How does a protein grip a surface that is partly greasy and partly charged? Our target, a DUF306 domain-containing protein from Rheinheimera, offers strands and loops where methionine and leucine lie among amides, hydroxyls and charges of both signs. A binder has to cover the nonpolar parts while replacing the hydrogen bonds that the polar parts make with water.

The target sequence: MLFFKRLTVFSAAALLAACQQVNLPQGDYQQLSAEETEKPLQLLLQEGKISGFTGCNNVMGQYSLDKGELVVSQLASTMMACAPEDMQREQQFNQFLQNRPKVSIEDNVLILSENETIYQFSLR

The starting nanobody: QVQLQESGGGLVQAGGSLRLSCAASGSISSNSLMTWYRQAPGKQREWVATMLSPAFKSYASSVEGRFTLSRDNAKNTVYLQMNSLKPEDTAVYYCNLRRGSVNYWGQGTQVTVSS

Predicted complex (target, then binder):
């Protein structure tokens, strides 16, 4: 009865594939911001590669979707010093990206959420 | 204000090479994100490659292994070395500099690859 183990593996794989049906259009995303004094965050999502502006520095790394969550890895950053406000925004956003935020797309708005924290981006 | 000027485009036979340049009027130092895009007639603009630094570069799968980014900080210039060119590489190539939330665009340079 060696083939029944392969059957159970296929069933589990099918369930995982169904959970990953979130469509994330590739492209250049700019943060929707209500604060005029803040520099908008920016993300370029292309072929599993992420780059962008995180509030003070530019970043580059890899991304994937896993069960509707954005998984960011191998994130490199420039080393610029900015005003404390911008450095705090950057630290918060970098931590947020590392926490596997949930992805949703509504009317070409990318919504990233983790607990009570939400960031919204428009596709440019 | 930064201005970008692409150069190095032209007509080349399939299998040939070109090197594109993107010269900036200001510093393109370590806190700038440089991206190449291309647009063929009747098609949407397509991402080609992005450079954060000489150590961190990414490429579209359609060009990986054939195209190489480099930078000359003394000249404030980023290069795109394009080898093993194919007819489907025919497009206007644009460079983009991102500094903070501000984007700067060049005027583009035409690359035409004949069979």
């Amino acid at each position: 009865m060696l083939f029944f183990k392969r059957l159970t593996v296929f069933s589990a794989a099918a369930l995982l594939a169904a959970c990953q049906q979130v469509n994330l259009p590739q492209g250049d995303y700019q943060q929707l911001s209500a604060e005029e004094t803040e520099k908008p965050l920016q993300l370029l999502l292309q072929e599993g590669k992420i780059s962008g502006f995180t509030g003070c520095n530019n970043v580059m790394g890899q991304y994937s979707l896993d069960k509707g969550e954005l998984v960011v890895s191998q994130l490199a950053s420039t080393m610029m010093a900015c005003a404390p406000e911008d450095m705090q925004r950057e630290q918060q956003f970098n931590q947020f990206l590392q926490n596997r935020p949930k992805v949703s797309i509504e009317d070409n708005v990318l919504i990233l959420s983790e607990n009570e924290t939400i960031y919204q981006f428009s596709l440019r | 204000q930064v201005q970008l000027q692409e150069s190095g485009g032209g007509l080349v036979q399939a299998g040939g090479s070109l090197r594109l340049s993107c010269a900036a009027s200001g510093s393109i130092s370590s806190n700038s994100l440089m991206t190449w895009y291309r647009q063929a007639p009747g098609k949407q603009r397509e991402w080609v490659a992005t450079m954060l630094s000489p150590a961190f570069k990414s490429y579209a799968s359609s060009v990986e292994g054939r195209f190489t980014l480099s930078r000359d900080n003394a000249k404030n210039t980023v290069y795109l070395q394009m080898n093993s060119l194919k007819p489907e590489d025919t497009a206007v190539y644009y460079c983009n500099l991102r500094r903070g939330s501000v984007n700067y665009w060049g005027q583009g340079t035409q690359v035409t690859v004949s069979s």

Residues are numbered sequentially along each chain, not by an antibody scheme. All structures and outcomes here are computed, and none has been checked by experiment.

At the outset, the binder's CDR1 lies by target N58 and M80, its CDR2 by M60 and A76, and its CDR3 by D28, Q42 and R124, while its framework reaches Q46 and E47. Every mutation is in the binder, and each mutant is built on and compared with the best design so far, the template.

Does M34V/N103H improve, impair or maintain binding?

Prediction: it likely improves it. In CDR3, N103 only grazes target Q42 and R124, whereas histidine hydrogen-bonds to both and rests against R124. Binder N31 also gains a hydrogen bond to the backbone of target N58. Position 34, in CDR1, has no steady contact before or after. The histidine is the more visible explanation, but the two mutations are not separated. Both enter the template.

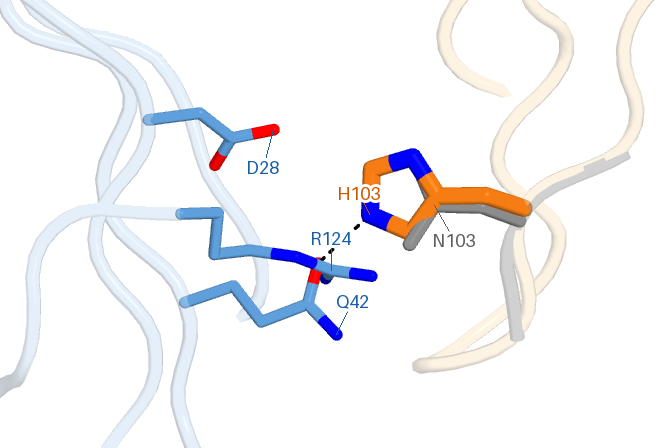
N103H beside target D28, Q42 and R124, with the old side chain gray, the new one orange and target residues blue. In every panel, a dashed line is a polar contact in that particular model; the text follows the consensus of the predictions, so the two can differ.

Does L52Y/R98S bind more tightly than the template?

Prediction: no, far less tightly. The model finds no reliable pose. In the template, L52 of CDR2 nestles against target N58, V59, M60, A76 and T78, while R98 of CDR3 forms a salt bridge with D28 and both touches and hydrogen-bonds to Q42. Tyrosine may be too bulky and serine too short, and either could be responsible.

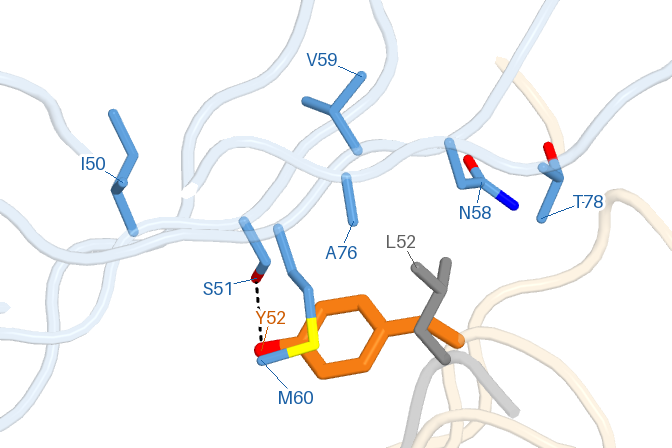
L52Y among target S51, N58, V59, M60, A76 and T78.

How does R98K alone compare with the template?

Prediction: it binds much more weakly. Lysine keeps the hydrogen bond to target Q42 but loses the packing there and the bridge to D28. Elsewhere, binder L33 leaves target S51, while binder L52 and G100 pick up contacts. Positive charge is evidently not enough; arginine's flat end may fit against Q42 in a way that lysine's amine cannot.

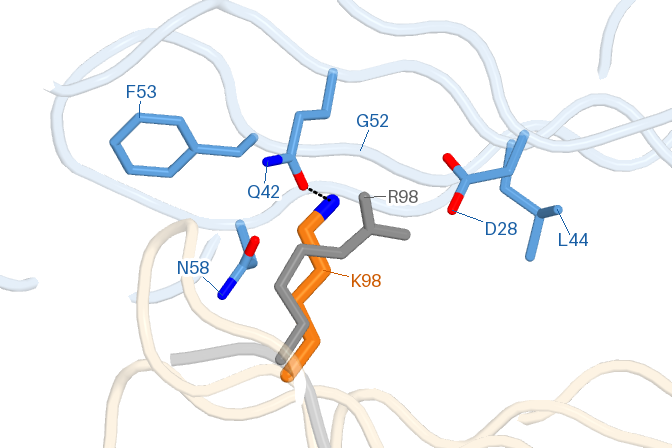
R98K near target D28, Q42, L44 and F53.

What would you expect S101P to do to binding strength?

Prediction: probably nothing. Proline keeps this CDR3 position's contacts with target P40 and F53 and its backbone hydrogen bond to Q42, so the serine hydroxyl seems dispensable. It adds contact with K39, but binder N31 loses hydrogen bonds to target C56, N58 and T78. Gain and loss may cancel, and the template keeps serine.

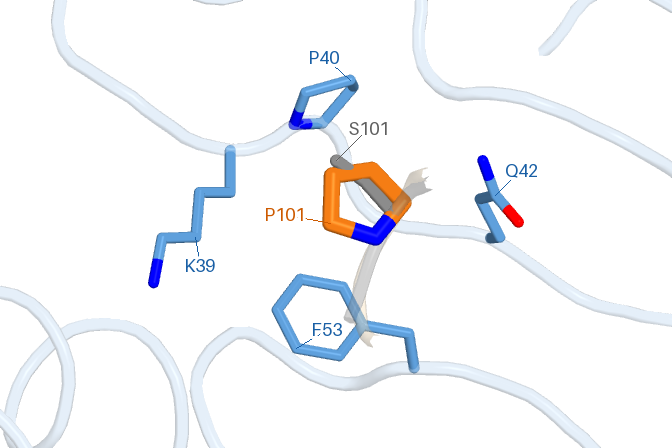
S101P beside target K39, P40, Q42 and F53.

Is H103D a gain, a loss or neither?

Prediction: likely a gain. Histidine's hydrogen bonds to target Q42 and R124 give way to a salt bridge with R124. The aspartate also lies near the like charge of target D28, but the attraction apparently outweighs that repulsion. The template now carries V34 and D103.

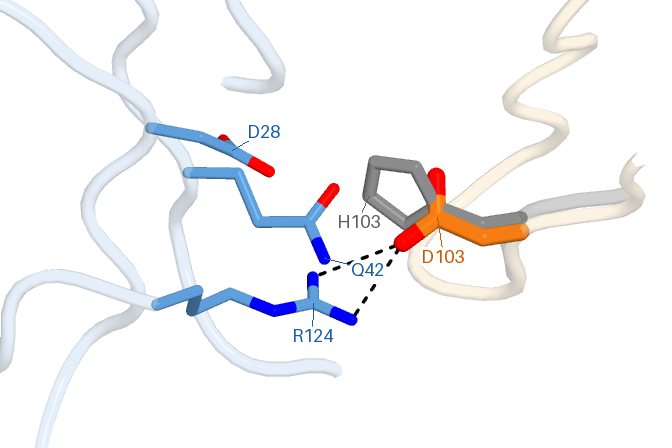
H103D with target D28, Q42 and R124.

Does L52E hold the target more tightly?

Prediction: no, much less tightly, and no dependable pose emerges. Leucine fills a patch made by target N58, V59, M60, A76, S77 and T78. Glutamate would have to shed water there with no positive partner, a plausible reason for the loss. This single mutation shows how sensitive position 52 is.

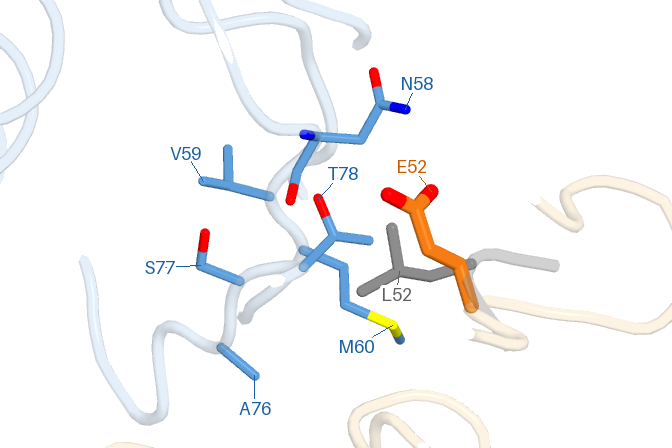
L52E against target N58, V59, M60, A76, S77 and T78.

How does N31Y/T35Y bind relative to the template?

Prediction: more weakly. N31, in CDR1, hydrogen-bonds to the backbone of target C56 and N58 and to the side chains of N58 and T78. Tyrosine keeps only the bond from its own backbone to N58, and lies against T78, M79 and M80. At position 35, a threonine that just brushes target L44 becomes a tyrosine that contacts L44 and hydrogen-bonds to S51. Binder R98 also loses hold of target Q42. The added aromatic contact seems not to repay the lost polar bonds.

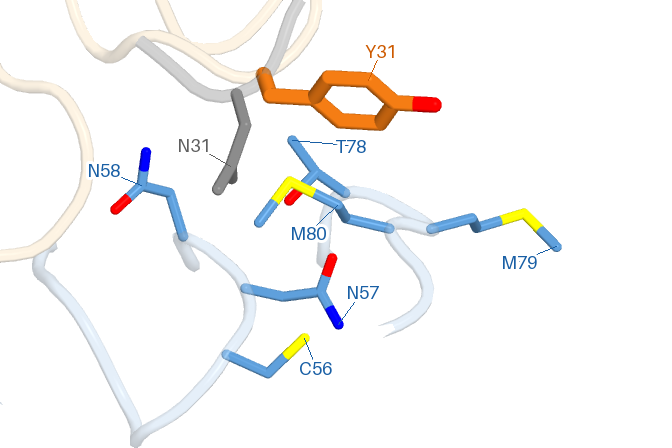
N31Y near target C56, N58, T78, M79 and M80.

What might N31S/L33V do to binding?

Prediction: probably weaken it greatly. Serine retains the contact with target M80 but none of asparagine's hydrogen bonds. Valine, also in CDR1, loses leucine's contact with target S51 and only skims N58 and T78. Binder R98 and G100 gain contacts with target N58, but the bridge to D28 breaks. Both new side chains may be too short, though we cannot divide the blame.

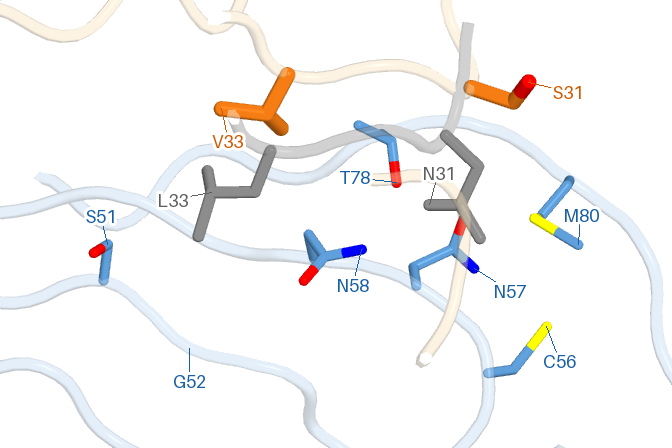
N31S and L33V near target S51, C56, N58, T78 and M80.

Would L33Y/G100T help binding, hurt it or leave it alone?

Prediction: it likely hurts it badly. With no trustworthy pose, we have only the old contacts: L33 rests on target S51, and G100 in CDR3 sits lightly by Q42 and F53. Both replacements add bulk, and threonine restricts a backbone that glycine leaves flexible. Either might disturb the fit.

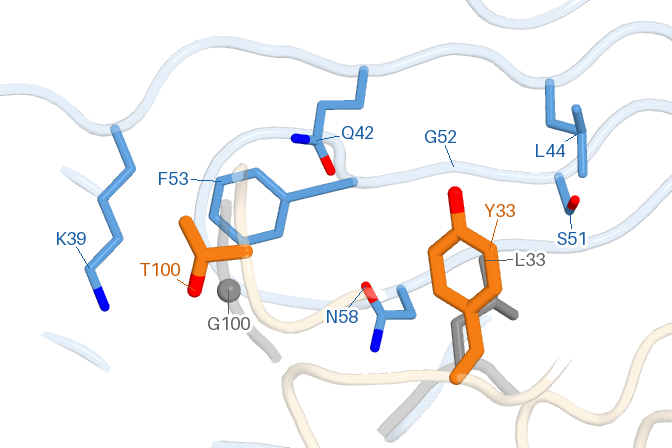
L33Y and G100T near target Q42, L44, S51, F53 and N58.

Is S30R/S101R a tighter binder than the template?

Prediction: no, a far weaker one. Position 30, beside CDR1's N31, hardly reaches target T78 with either side chain. Arginine at 101 keeps the contact with target P40 but loses K39 and the backbone hydrogen bond to Q42. A long positive side chain may be unwelcome near K39, although neither mutation is tested alone.

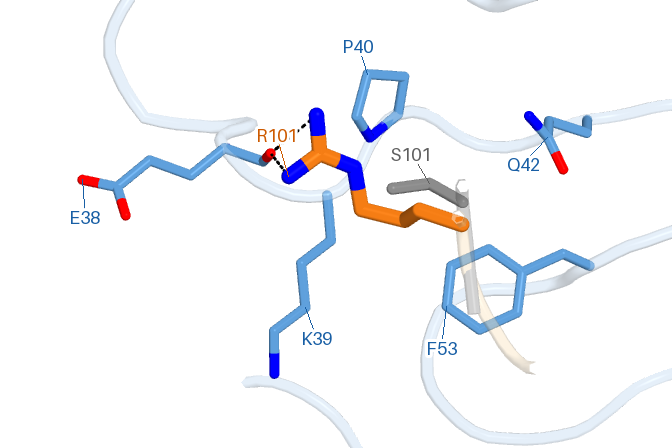
S101R beside target E38, K39, P40, Q42 and F53.

How would you describe the binding of N31F/L52A?

Prediction: much weaker than the template's, with no convincing pose. Phenylalanine cannot make asparagine's side-chain hydrogen bonds around target N58, and alanine would leave most of leucine's space by V59 and M60 empty. Two well-connected residues go at once, so the cost of each is unknown.

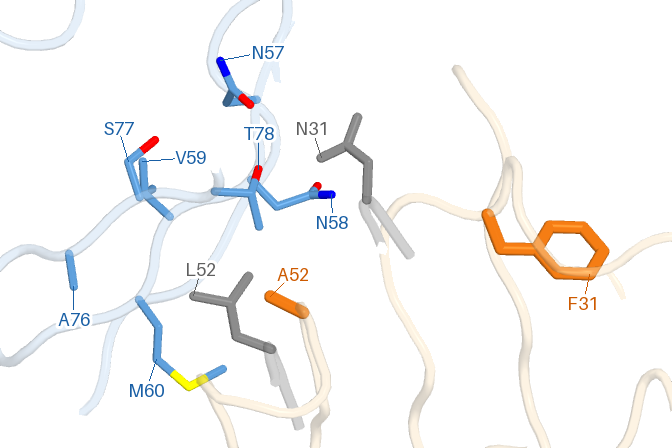
N31F and L52A near target N58, V59, M60, A76 and T78.

What effect, if any, do you expect from Y59M?

Prediction: probably none. This CDR2 tyrosine makes only glancing contact with target K49, and methionine makes equally faint contact with E47. The position appears to sit at the rim, contributing little either way. Tyrosine stays.

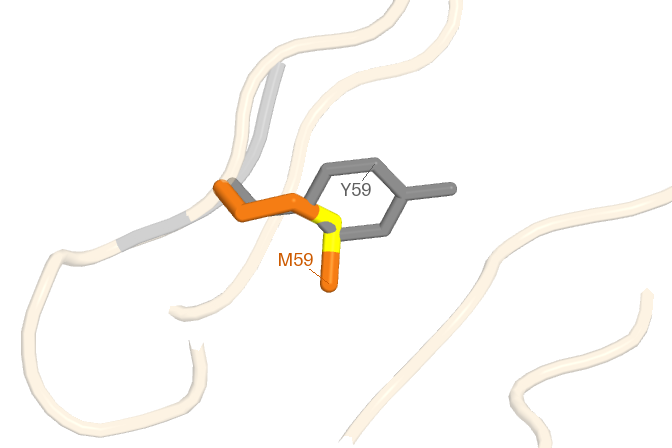
The binder's Y59M, with no target residue close enough to be drawn.

Does L33Y/L52H raise, lower or preserve affinity?

Prediction: it likely lowers it sharply. The model cannot settle on a pose. The leucines that meet target S51 and the patch around M60 both become rigid rings with polar atoms, which may fit poorly and be costly to bury. Tyrosine at 33 again comes with a partner, so its own effect remains open.

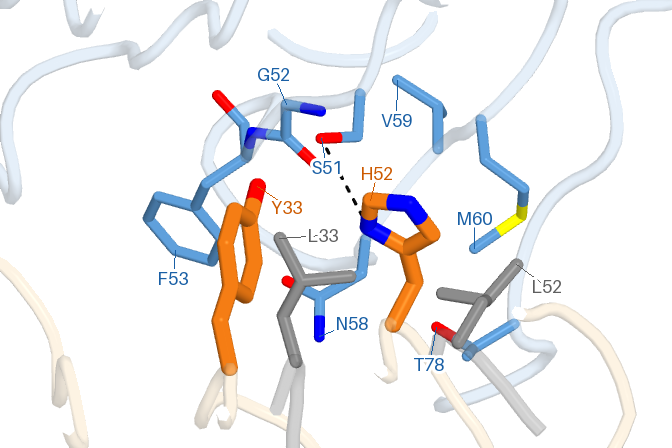
L33Y and L52H near target S51, F53, N58, V59 and M60.

Will L52Y/R98M grip more tightly than the template?

Prediction: no, far less tightly, again without a reliable pose. Methionine offers length that serine lacks, but it cannot replace arginine's polar bonds to target D28 and Q42. Tyrosine at 52 is common to both pairs and may crowd the patch around target M60, yet that remains a suspicion because position 98 changes too.

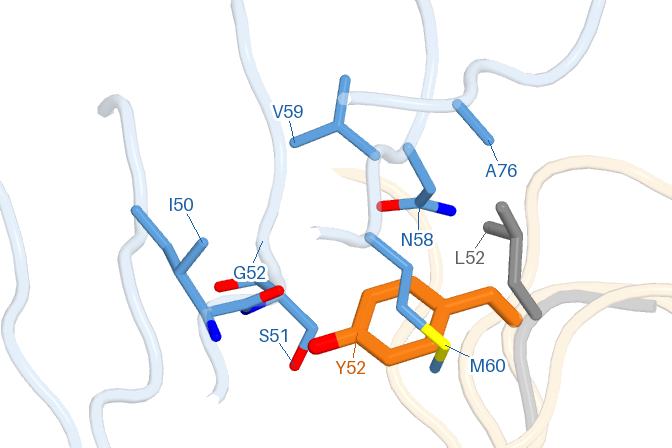
L52Y laid onto the template's pose, near target S51, N58, V59, M60 and A76.

How does Y59F measure up to the template?

Prediction: it binds about as well. With the hydroxyl gone, a faint contact with target K49 becomes a hydrogen bond from the binder's backbone. That brings no evident benefit, and, as with methionine, the side chain seems to matter little. The template is unchanged.

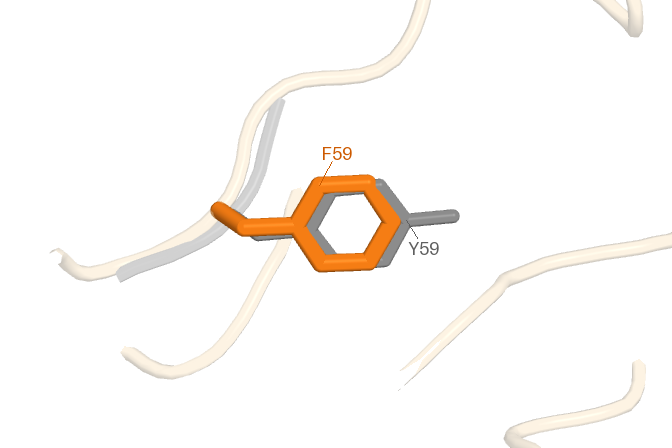
The binder's Y59F, with no target residue near enough to appear.

What should L33W/S101P do to the strength of binding?

Prediction: probably weaken it. Tryptophan extends leucine's contact with target S51 to G52, F53 and N58, and hydrogen-bonds to N58. But CDR2 rearranges: binder T50 trades target M60 for L44, and binder L52 leaves A76 and T78 while reaching S51. Proline now touches only target P40, without the backbone bond to Q42. Since S101P is neutral on an earlier template, the large ring is the likelier cause, perhaps by displacing its neighbours.

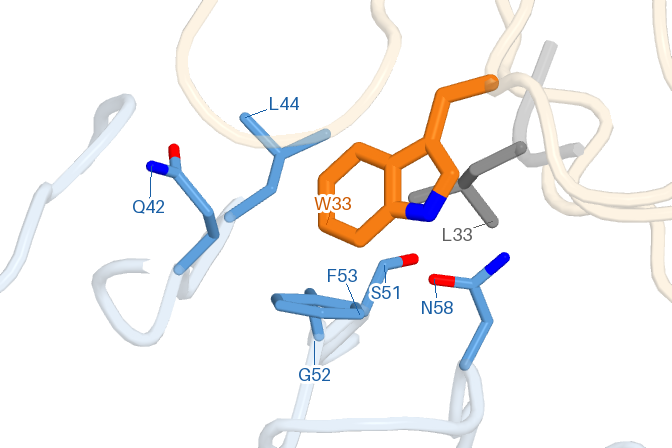
L33W among target L44, S51, G52, F53 and N58.

Does S58F strengthen binding, weaken it or make no difference?

Prediction: it likely weakens it greatly. The CDR2 serine touches target K49; phenylalanine keeps that and adds M60 and G61, while binder L52 loses target V59. The ring may intrude on the leucine's packing, but these modest changes do not explain so large a drop.

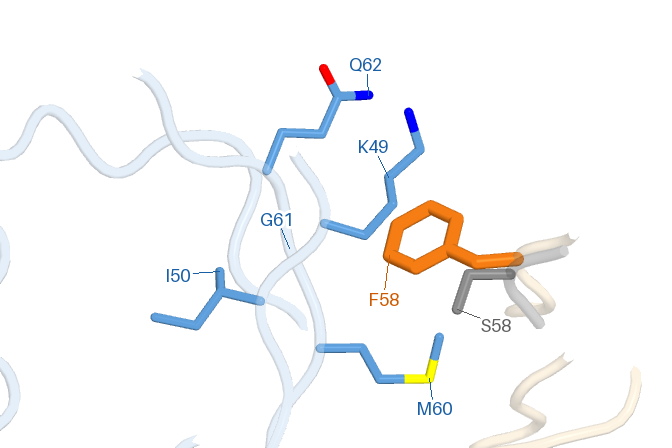
The binder's S58F near target K49, I50, M60, G61 and Q62.

Does R98H bind more tightly than the template?

Prediction: no, about as tightly. Histidine gives up the bridge to target D28, and binder S101 loses its backbone bond to Q42. However, histidine both hydrogen-bonds to Q42 and lies against it, and it avoids arginine's like charge near target R124. The salt bridge is thus dispensable in this template. What arginine and histidine share, and lysine lacks, is a flat polar group and packing on Q42, which may be the more important feature. Arginine stays.

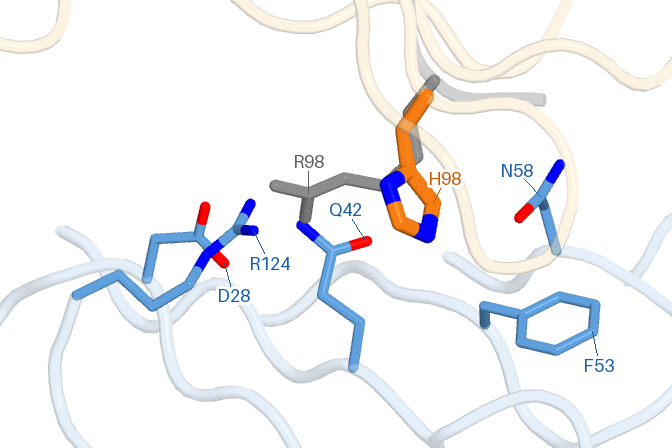
R98H beside target D28, Q42, F53, N58 and R124.

The best design overall is the starting nanobody with M34V/N103D. It has a confidently modelled interface and is predicted to bind far better than the start.

Its sequence: QVQLQESGGGLVQAGGSLRLSCAASGSISSNSLVTWYRQAPGKQREWVATMLSPAFKSYASSVEGRFTLSRDNAKNTVYLQMNSLKPEDTAVYYCNLRRGSVDYWGQGTQVTVSS

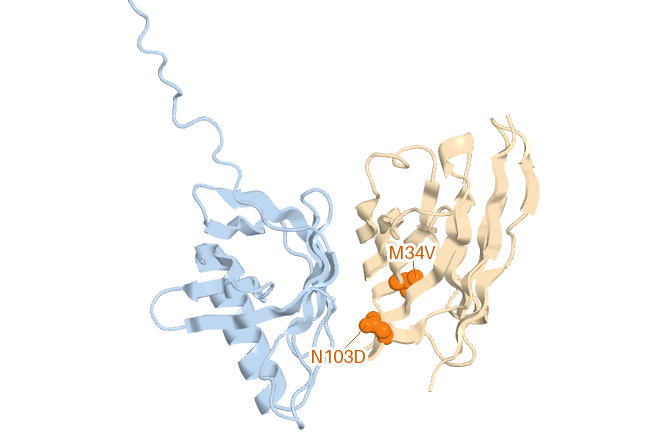
The whole final complex, with the target pale blue, the binder pale orange and the side chains that differ from the start as orange spheres.

So what does this target want from a binder? The predictions favor leucine at 52, filling the patch around target V59, M60 and A76, and asparagine at 31, hydrogen-bonding to C56, N58 and T78. They favor leucine at 33 against target S51, although the alternatives at 31 and 33 are all tested in pairs. In CDR3, they favor a flat hydrogen-bonding side chain at 98, arginine or histidine, against target Q42; a compact residue at 101; and aspartate at 103 to pair with target R124. Binder W47 and S61 support these contacts at target E47 but go untested, while position 59 tolerates change.

The predictions argue against a negative charge at 52, lysine at 98 and a bulky ring at 58. Be wary of aromatic replacements at 31, 33 and 52 as well: on this surface, extra contact is not expected to help when it comes at the expense of existing hydrogen bonds and packing.